# Mutating a minibinder against a Paenibacillus EFTu/EF1A C-terminal domain protein

The target is a translation elongation factor EFTu/EF1A C-terminal domain-containing protein from Paenibacillus, possibly represented here by a single domain. Its binding site spans several strands, nearby loops and a short helical stretch, with methionines and tyrosines set among charged residues.

Target sequence: MLEILAEINLLEETDGGMKRDGCSGMMPSFRVNDELIMCEILAADDQHQVFHRGKTYLVTIHLPYGEIFSDIIVPNYTFELNYGSRTVGKGTVINITQSKEKPK

Starting binder, 93 residues: GFTLREINRLWVAFQEENEDFWTDERPSGSSPRANAEAFDAMIAIIEGDEGAEARLLEALREVRNREEFVEMALDFFREELGEDAAEAIARVL

Modelled complex:
């Protein structure tokens, strides 16, 4: 498991983004190089936070299976958020807040 | 068992087939976390983890449209991993 502090910006619908705003607890895929991995995006202090498209939010991202990319997912790494092949957002890693090997 | 890369690939493919469970407005009670926990438990069941059966049943209590979700998930795992994988999950249910 990898946990990061990041800034994210969801794309406007006119730029290919979602039809609605996002929210805390959303689970798009996190792009790392040419791979997509599971993630959960959480607002730090409001489990009901709406993520309006076109605005930047400070978030915690949980990556349950992200530790295999811990050498790539480092501060200042820029990433896309996807639903499948559709890019719905982008972000930048600020810091790594937790890194644990997830037992299988 | 599955590698972490294989689990991530399956997750992405699962999401793509059922985008409405993951991306759009959740009118009440549904959460992507419950769907994800059910998915993780199903993977663990296929890998032979006996503790995952209780996790699957608990996660499914929080899944919106549970019968539709289960049917979709069984079809998905059957297509991706074969009949034996789908049967392993179905036996828990």
């Amino acid at each position: 498991m990898l946990e990061i502090l990041a800034e994210i910006n969801l794309l406007e619908e006119t730029d290919g983004g979602m039809k609605r705003d996002g929210c805390s607890g959303m689970m798009p895929s996190f792009r790392v190089n040419d791979e997509l991995i599971m993630c959960e995006i959480l607002a730090a202090d409001d489990q009901h936070q709406v993520f309006h498209r076109g605005k930047t939010y400070l978030v915690t991202i949980h990556l349950p299976y992200g530790e295999i990319f811990s050498d790539i997912i480092v501060p200042n790494y820029t990433f896309e958020l996807n639903y499948g092949s559709r890019t719905v957002g982008k972000g930048t890693v600020i810091n790594i807040t937790q890194s644990k090997e997830k037992p299988k | 068992g599955f590698t972490l890369r294989e689990i991530n690939r399956l997750w992405v493919a699962f999401q793509e087939e059922n985008e409405d469970f993951w991306t759009d407005e959740r009118p009440s009670g549904s959460s992507p976390r419950a769907n994800a926990e059910a998915f993780d438990a199903m993977i663990a069941i296929i890998e032979g983890d006996e503790g995952a059966e209780a996790r699957l049943l608990e996660a499914l209590r929080e899944v919106r449209n549970r019968e539709e979700f289960v049917e979709m998930a069984l079809d998905f795992f059957r297509e991706e991993l074969g009949e034996d994988a789908a049967e392993a999950i179905a036996r828990v249910l």

The binder's first helix runs from target Y65, across the strand carrying L36, I37 and M38, toward target Y83. The following binder loop meets target Y83 and R86, and the second helix covers target M27. All structures and binding changes described here are computed, not measured. Each variant is made from, and compared with, the best design so far, called the incumbent.

## L4N/E19I

Binder L4, in the first helix, rests against target Y65, E67, I68 and K104, while loop residue E19 forms a salt bridge with target R86. The predicted effect of L4N/E19I is to strengthen binding.

N4 keeps only the contact with target Y65, and I19 lies against target Y83 and R86. Nonpolar contact with the tyrosine ring and the arginine's carbon chain may be worth more than an exposed salt bridge, although either mutation could be responsible. Both carry forward in the new incumbent.

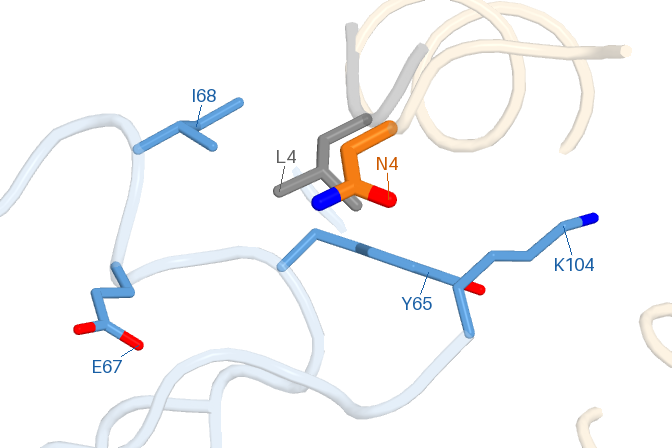
L4N beside target Y65, E67, I68 and K104, with the old side chain gray, the new one orange and target residues blue. Throughout, dashed lines are the polar contacts of just the one model drawn; some don't hold up in repeat predictions, and the text doesn't count them.

## N4L/W11V

In the binder's first helix, N4 touches target Y65 and W11 leans on target M38. The modelled interface after N4L/W11V is plausibly less stable.

The restored leucine regains target E67 and I68, and V11 still reaches target M38, but the binder shifts position. Losing tryptophan's bulk may change how the helix sits, though the reversion could also contribute. The incumbent stays.

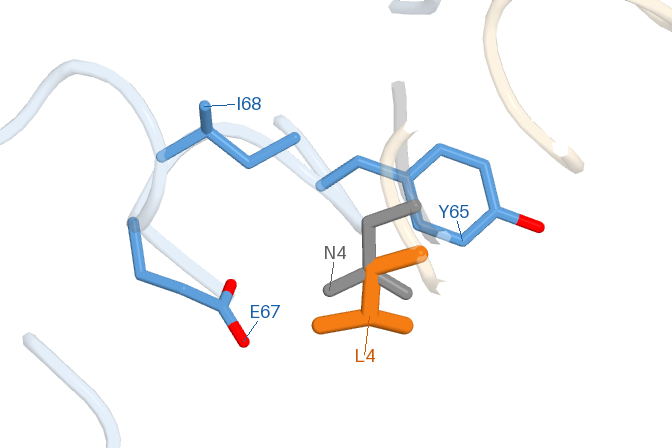
N4L with target Y65, E67 and I68.

## R33K/A36M

On the binder's second helix, R33 forms a salt bridge with target E40, and A36 sits against target M27. With R33K/A36M applied, binding is predicted to be reduced.

K33 only grazes target M27 and E40, while M36 contacts target M27 and M38. Binder I19 also loses target R86. The larger side chain at 36 apparently fails to repay these losses, and neither mutation is kept.

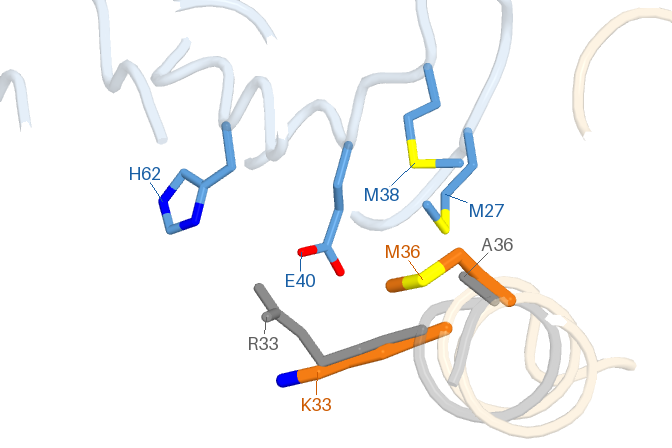
R33K/A36M with target M27, M38, E40 and H62.

## R33W/E47Q

Binder R33 pairs with target E40, whereas E47, farther along the second helix, just brushes target K104. All told, the R33W/E47Q variant is expected to bind more weakly.

W33 lies against target E40 and hydrogen-bonds to target H62, and Q47 has no lasting contact. The salt bridge is gone, and binder P32 loses target M27, suggesting that the bulky ring disturbs its neighbour's fit. The incumbent stands.

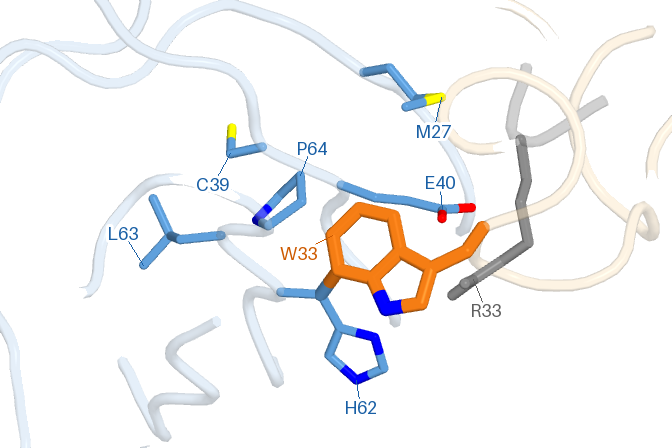
R33W with target M27, E40, H62 and nearby residues.

## P32D/R33S

Binder P32 rests on target M27, next to the salt bridge between binder R33 and target E40. Bearing P32D/R33S, the binder is predicted to bind with about the same strength.

S33 hardly reaches the target, but D32 contacts target M26 and M27 and hydrogen-bonds to the latter's backbone. Binder D24 also gains a salt bridge with target R86. These gains may offset the missing arginine, but the variant is not adopted.

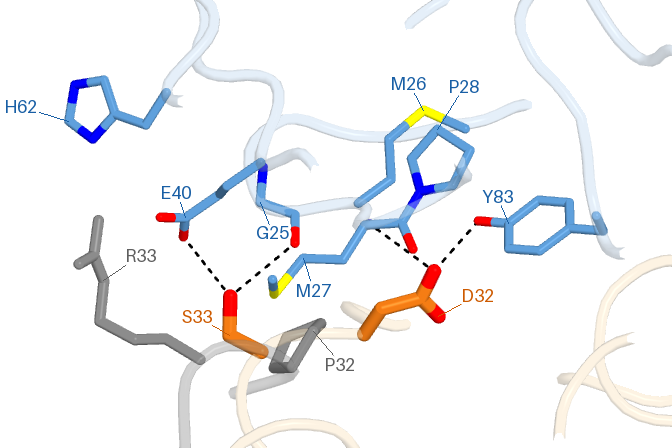
P32D/R33S with target G25, M26, M27, E40 and nearby residues.

## R5Y/D24W

Binder R5, in the first helix, forms a salt bridge with target E35. Loop residue D24 touches target K19 and makes a backbone hydrogen bond to target R20. What R5Y/D24W does to predicted binding is weaken it.

Y5 only skims target E35 and I68, and W24 scarcely meets target R20. Binder R9 takes up a salt bridge with target E35, yet the aromatic rings seem to sacrifice polar contacts without finding a surface to cover. Both are discarded.

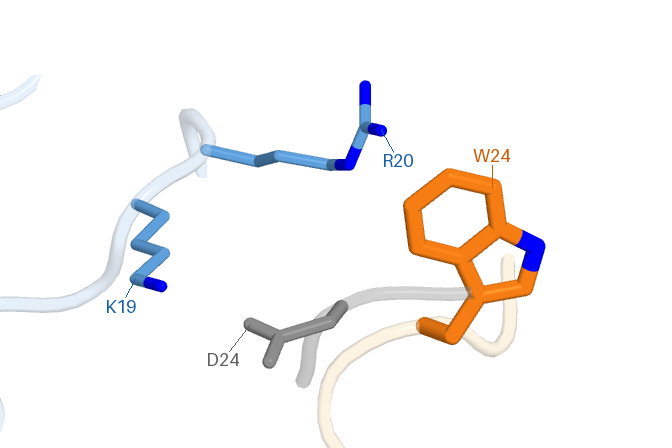
D24W with target K19 and R20.

## I7L/T23V

Binder I7, in the first helix, contacts target Y65, and T23, in the loop, contacts target Y83. The computed interface after I7L/T23V is plausibly less stable.

Both contacts survive, and V23 adds target M18, so the local changes do not explain the result. Elsewhere, binder E16 loses its hydrogen bond to target S85 and binder R33 fits less closely against target E40. The incumbent is unchanged.

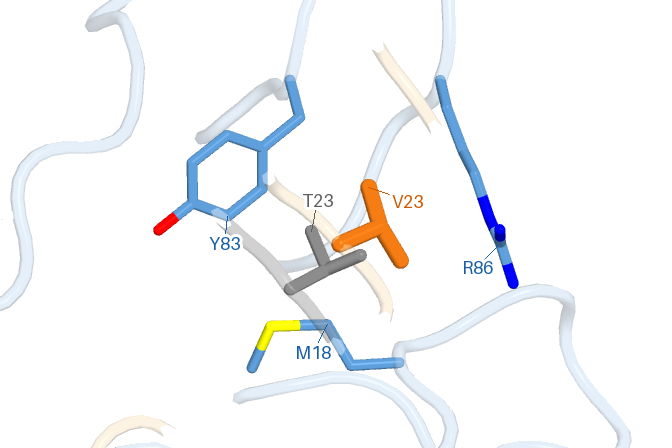
T23V with target M18, Y83 and R86.

## N8S/I19D

Binder N8, in the first helix, nestles against target I37 and Y65 and hydrogen-bonds to the backbone of target M38. Binder I19 covers target Y83 and R86. With N8S/I19D applied, binding is expected to be reduced.

S8 preserves the hydrogen bond and the tyrosine contact but loses target I37. D19 leaves target Y83 and, despite its negative charge, makes only glancing contact with target R86. Poorer packing at either position could explain the decline, and the pair is dropped.

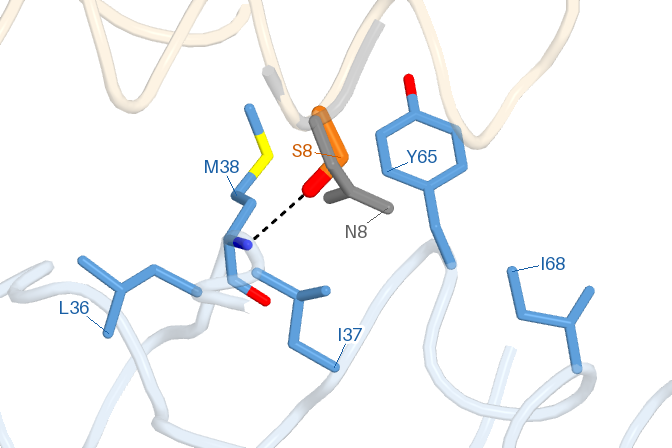
N8S with target L36, I37, M38, Y65 and I68.

## N8M/E16L

Binder N8 bonds to the backbone of target M38, while E16, later in the same helix, touches target G84 and hydrogen-bonds to target S85. Overall, the N8M/E16L variant is predicted to bind far more weakly.

The binder cannot be placed reliably, so its new contacts are unknown. Methionine cannot reproduce asparagine's hydrogen bonding and may leave a target backbone group without a partner, though E16L could share the blame. Neither is retained.

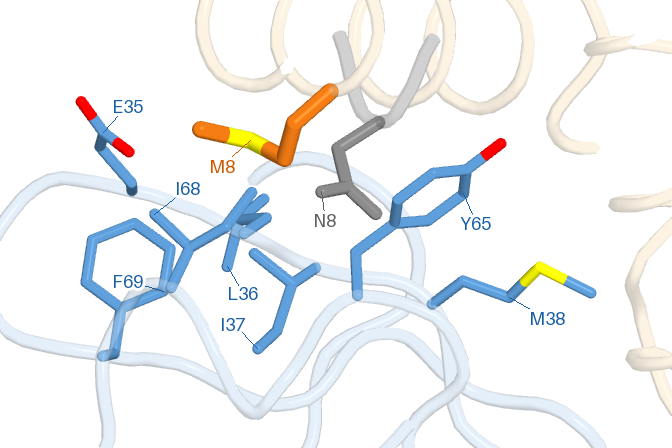
N8M with target L36, I37, M38, Y65 and nearby residues.

## I19V/E47W

Binder I19 lies against target Y83 and R86, and binder E47 makes marginal contact with target K104. Bearing I19V/E47W, the binder is modelled as binding less strongly.

V19 now barely reaches either partner, and W47 finds no stable contact. Valine is one carbon smaller than isoleucine, which suggests that reach matters at 19 as well as nonpolar character, although the mutation is not tested alone. The incumbent holds.

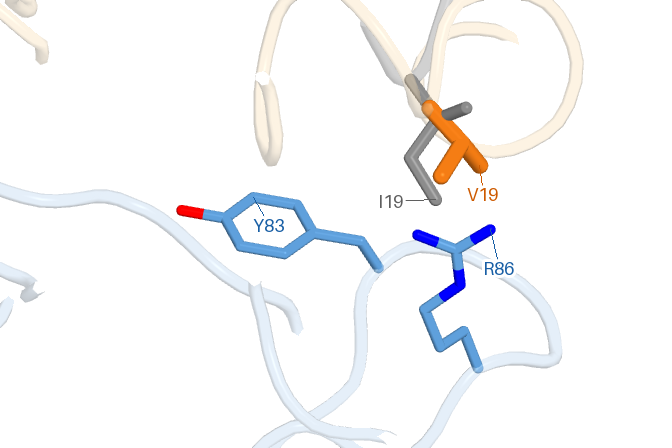
I19V with target Y83 and R86.

## I7F/W11L

Binder I7 and W11, a helical turn apart, contact target Y65 and M38 respectively. The predicted effect of I7F/W11L is to weaken binding greatly.

No dependable arrangement of the complex emerges. Phenylalanine might crowd target Y65, or leucine might poorly replace the broad tryptophan ring, but there are no contacts to settle the question. The variant is set aside.

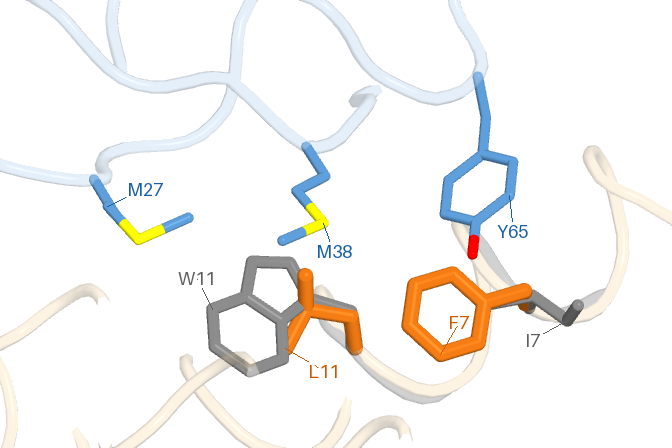
I7F/W11L with target M27, M38 and Y65.

## V70I

Binder V70 sits in the fourth helix and has no persistent contact with the target. The modelled interface after V70I is plausibly as stable as before.

I70 also stays out of the interface, which probably explains the small effect. Binder N8 gains a hydrogen bond to the backbone of target L36 without evident benefit, and the incumbent keeps its valine.

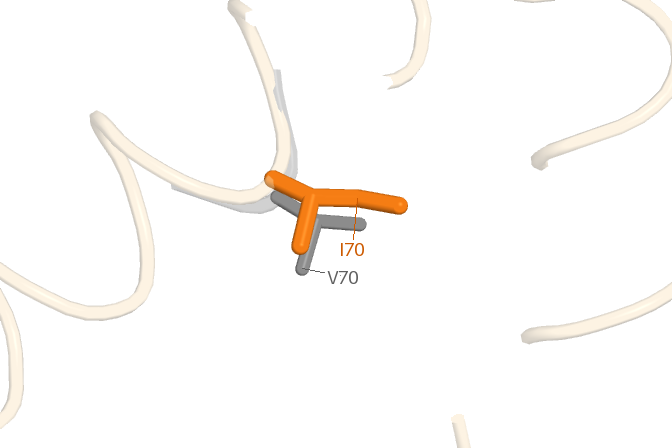
V70I, with no target residue close enough to be drawn.

## W11G/D49S

Binder W11 rests on target M38, while D49 lies in a binder loop outside the interface. With W11G/D49S applied, predicted binding is reduced.

G11 has almost no contact with target M38, and S49 remains uninvolved. The binder also loses the contacts of E16, I19 and W22 with target S85, R86 and Y83 respectively. Glycine removes the side chain and favors helices poorly, making it the likelier cause. Neither mutation carries forward.

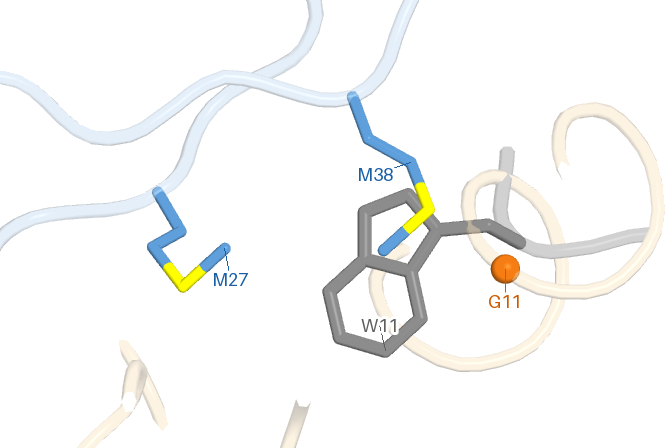
W11G with target M27 and M38.

## N8V/R33Q

Binder N8 touches target I37 and Y65 and bonds to the backbone of target M38, while binder R33 pairs with target E40. All told, the N8V/R33Q variant is expected to bind much more weakly.

Its position on the target is too uncertain to assign contacts. Valine has no hydrogen-bonding side chain, and glutamine has no charge. Since losing R33 is tolerated in P32D/R33S, and N8M/E16L also fares very badly, suspicion falls mainly on position 8. The incumbent remains.

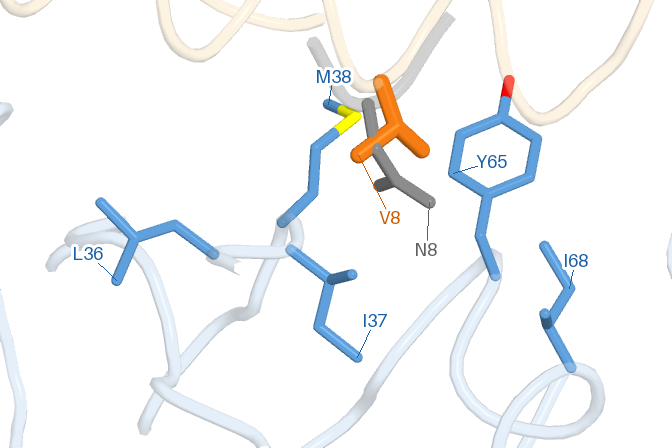
N8V with target L36, I37, M38, Y65 and I68.

## I7T/T23I

Binder I7 leans on target Y65 from the first helix, and T23 meets target Y83 from the loop. Bearing I7T/T23I, the binder is predicted to bind more strongly.

T7 keeps target Y65, while I23 spans target M18, Y83 and R86. Binder N8 adds a hydrogen bond to the backbone of target L36, and binder R5 and P27 pick up target I68 and C23 respectively. Compared with I7L/T23V, isoleucine may fill the patch at 23 better, or the small, beta-branched threonine may seat the helix better than leucine. Both mutations enter the new incumbent.

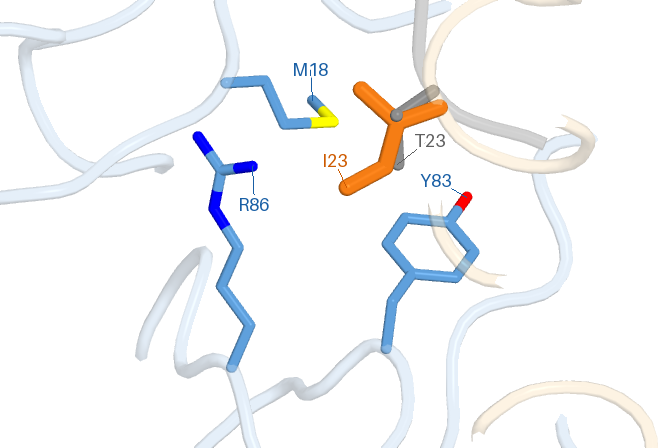
T23I with target M18, Y83 and R86.

## D40E

In the incumbent, binder D40, on the second helix, only brushes target Y65. What D40E does to computed binding is strengthen it.

Binder E40 hydrogen-bonds to target Y65. Glutamate has the same charge as aspartate and one more methylene, so the added reach is the likely explanation. Elsewhere, binder D24 gains a backbone hydrogen bond to target R20, and binder P27 loses target C23. This mutation acts alone, so the gain is its own, and the variant becomes the incumbent.

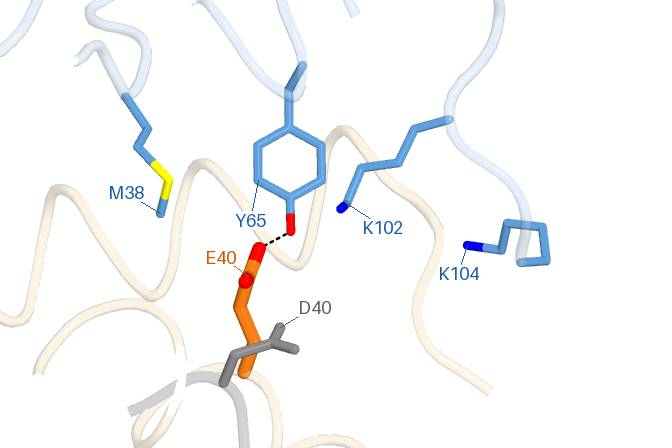
Binder mutation D40E with target M38, Y65, K102 and K104.

## D24R

Binder loop residue D24 makes a backbone hydrogen bond to target R20. The predicted interface after D24R is plausibly as stable as before.

R24 has no sustained target contact, while binder R9 gains a salt bridge with target E35. Either the lost bond matters little or the new pairing compensates. The incumbent keeps D24.

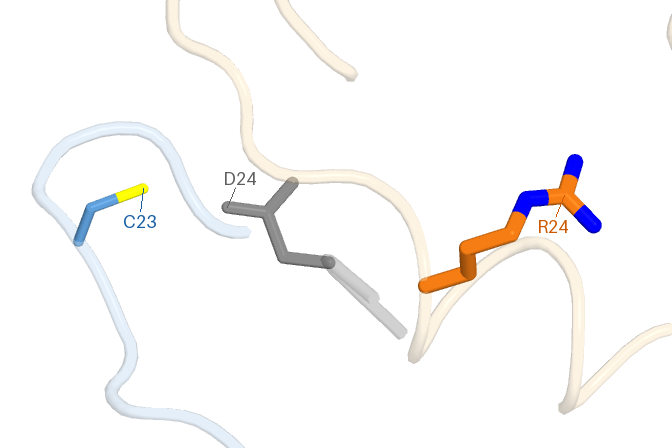
D24R with target C23.

## The resulting design

The best design carries L4N/I7T/E19I/T23I/D40E. It is predicted to bind far better than the starting binder, and its interface is modelled with confidence.

Final sequence: GFTNRETNRLWVAFQEENIDFWIDERPSGSSPRANAEAFEAMIAIIEGDEGAEARLLEALREVRNREEFVEMALDFFREELGEDAAEAIARVL

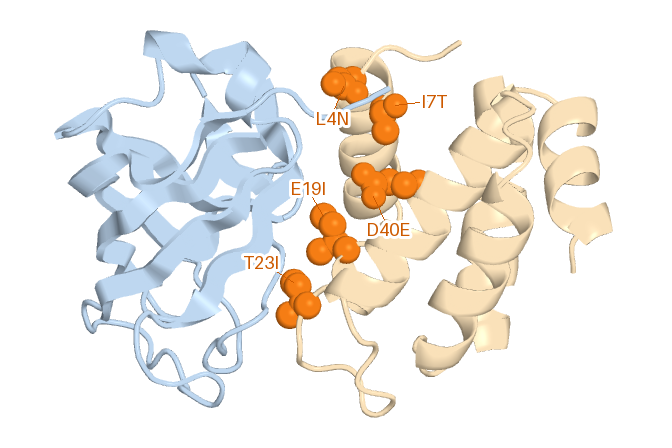
The whole final complex, with the target pale blue, the binder pale orange and side chains that differ from the start as orange spheres.

## What this target wants from a binder

The predictions favor a first helix that combines backbone hydrogen bonding with close packing. Binder N8 bonds to the backbone of target L36 and M38, and Q15, never varied, bonds to target S29 and the backbone of M27. A large aromatic at binder position 11 covers target M38. Around target Y65, the favored set is a compact, polar N4 and T7, with a glutamate at 40 long enough to hydrogen-bond to the tyrosine.

In the binder loop, the predictions favor isoleucines at 19 and 23 against target Y83, the latter also reaching target M18, though each arrives with a partner mutation. Small residues at binder positions 32 and 36 cover target M27. Binder arginines 5 and 33 pair with target E35 and E40, although R33 appears replaceable when other contacts compensate.

Above all, the predictions argue against a nonpolar residue at binder position 8. Variants that shrink W11, shorten I19, or put leucine or phenylalanine at 7 also fare worse, as do those with bulkier or aromatic replacements at 5, 33 or 36. These warnings all come from paired mutations, so they are firmest where several variants agree, at positions 8 and 11.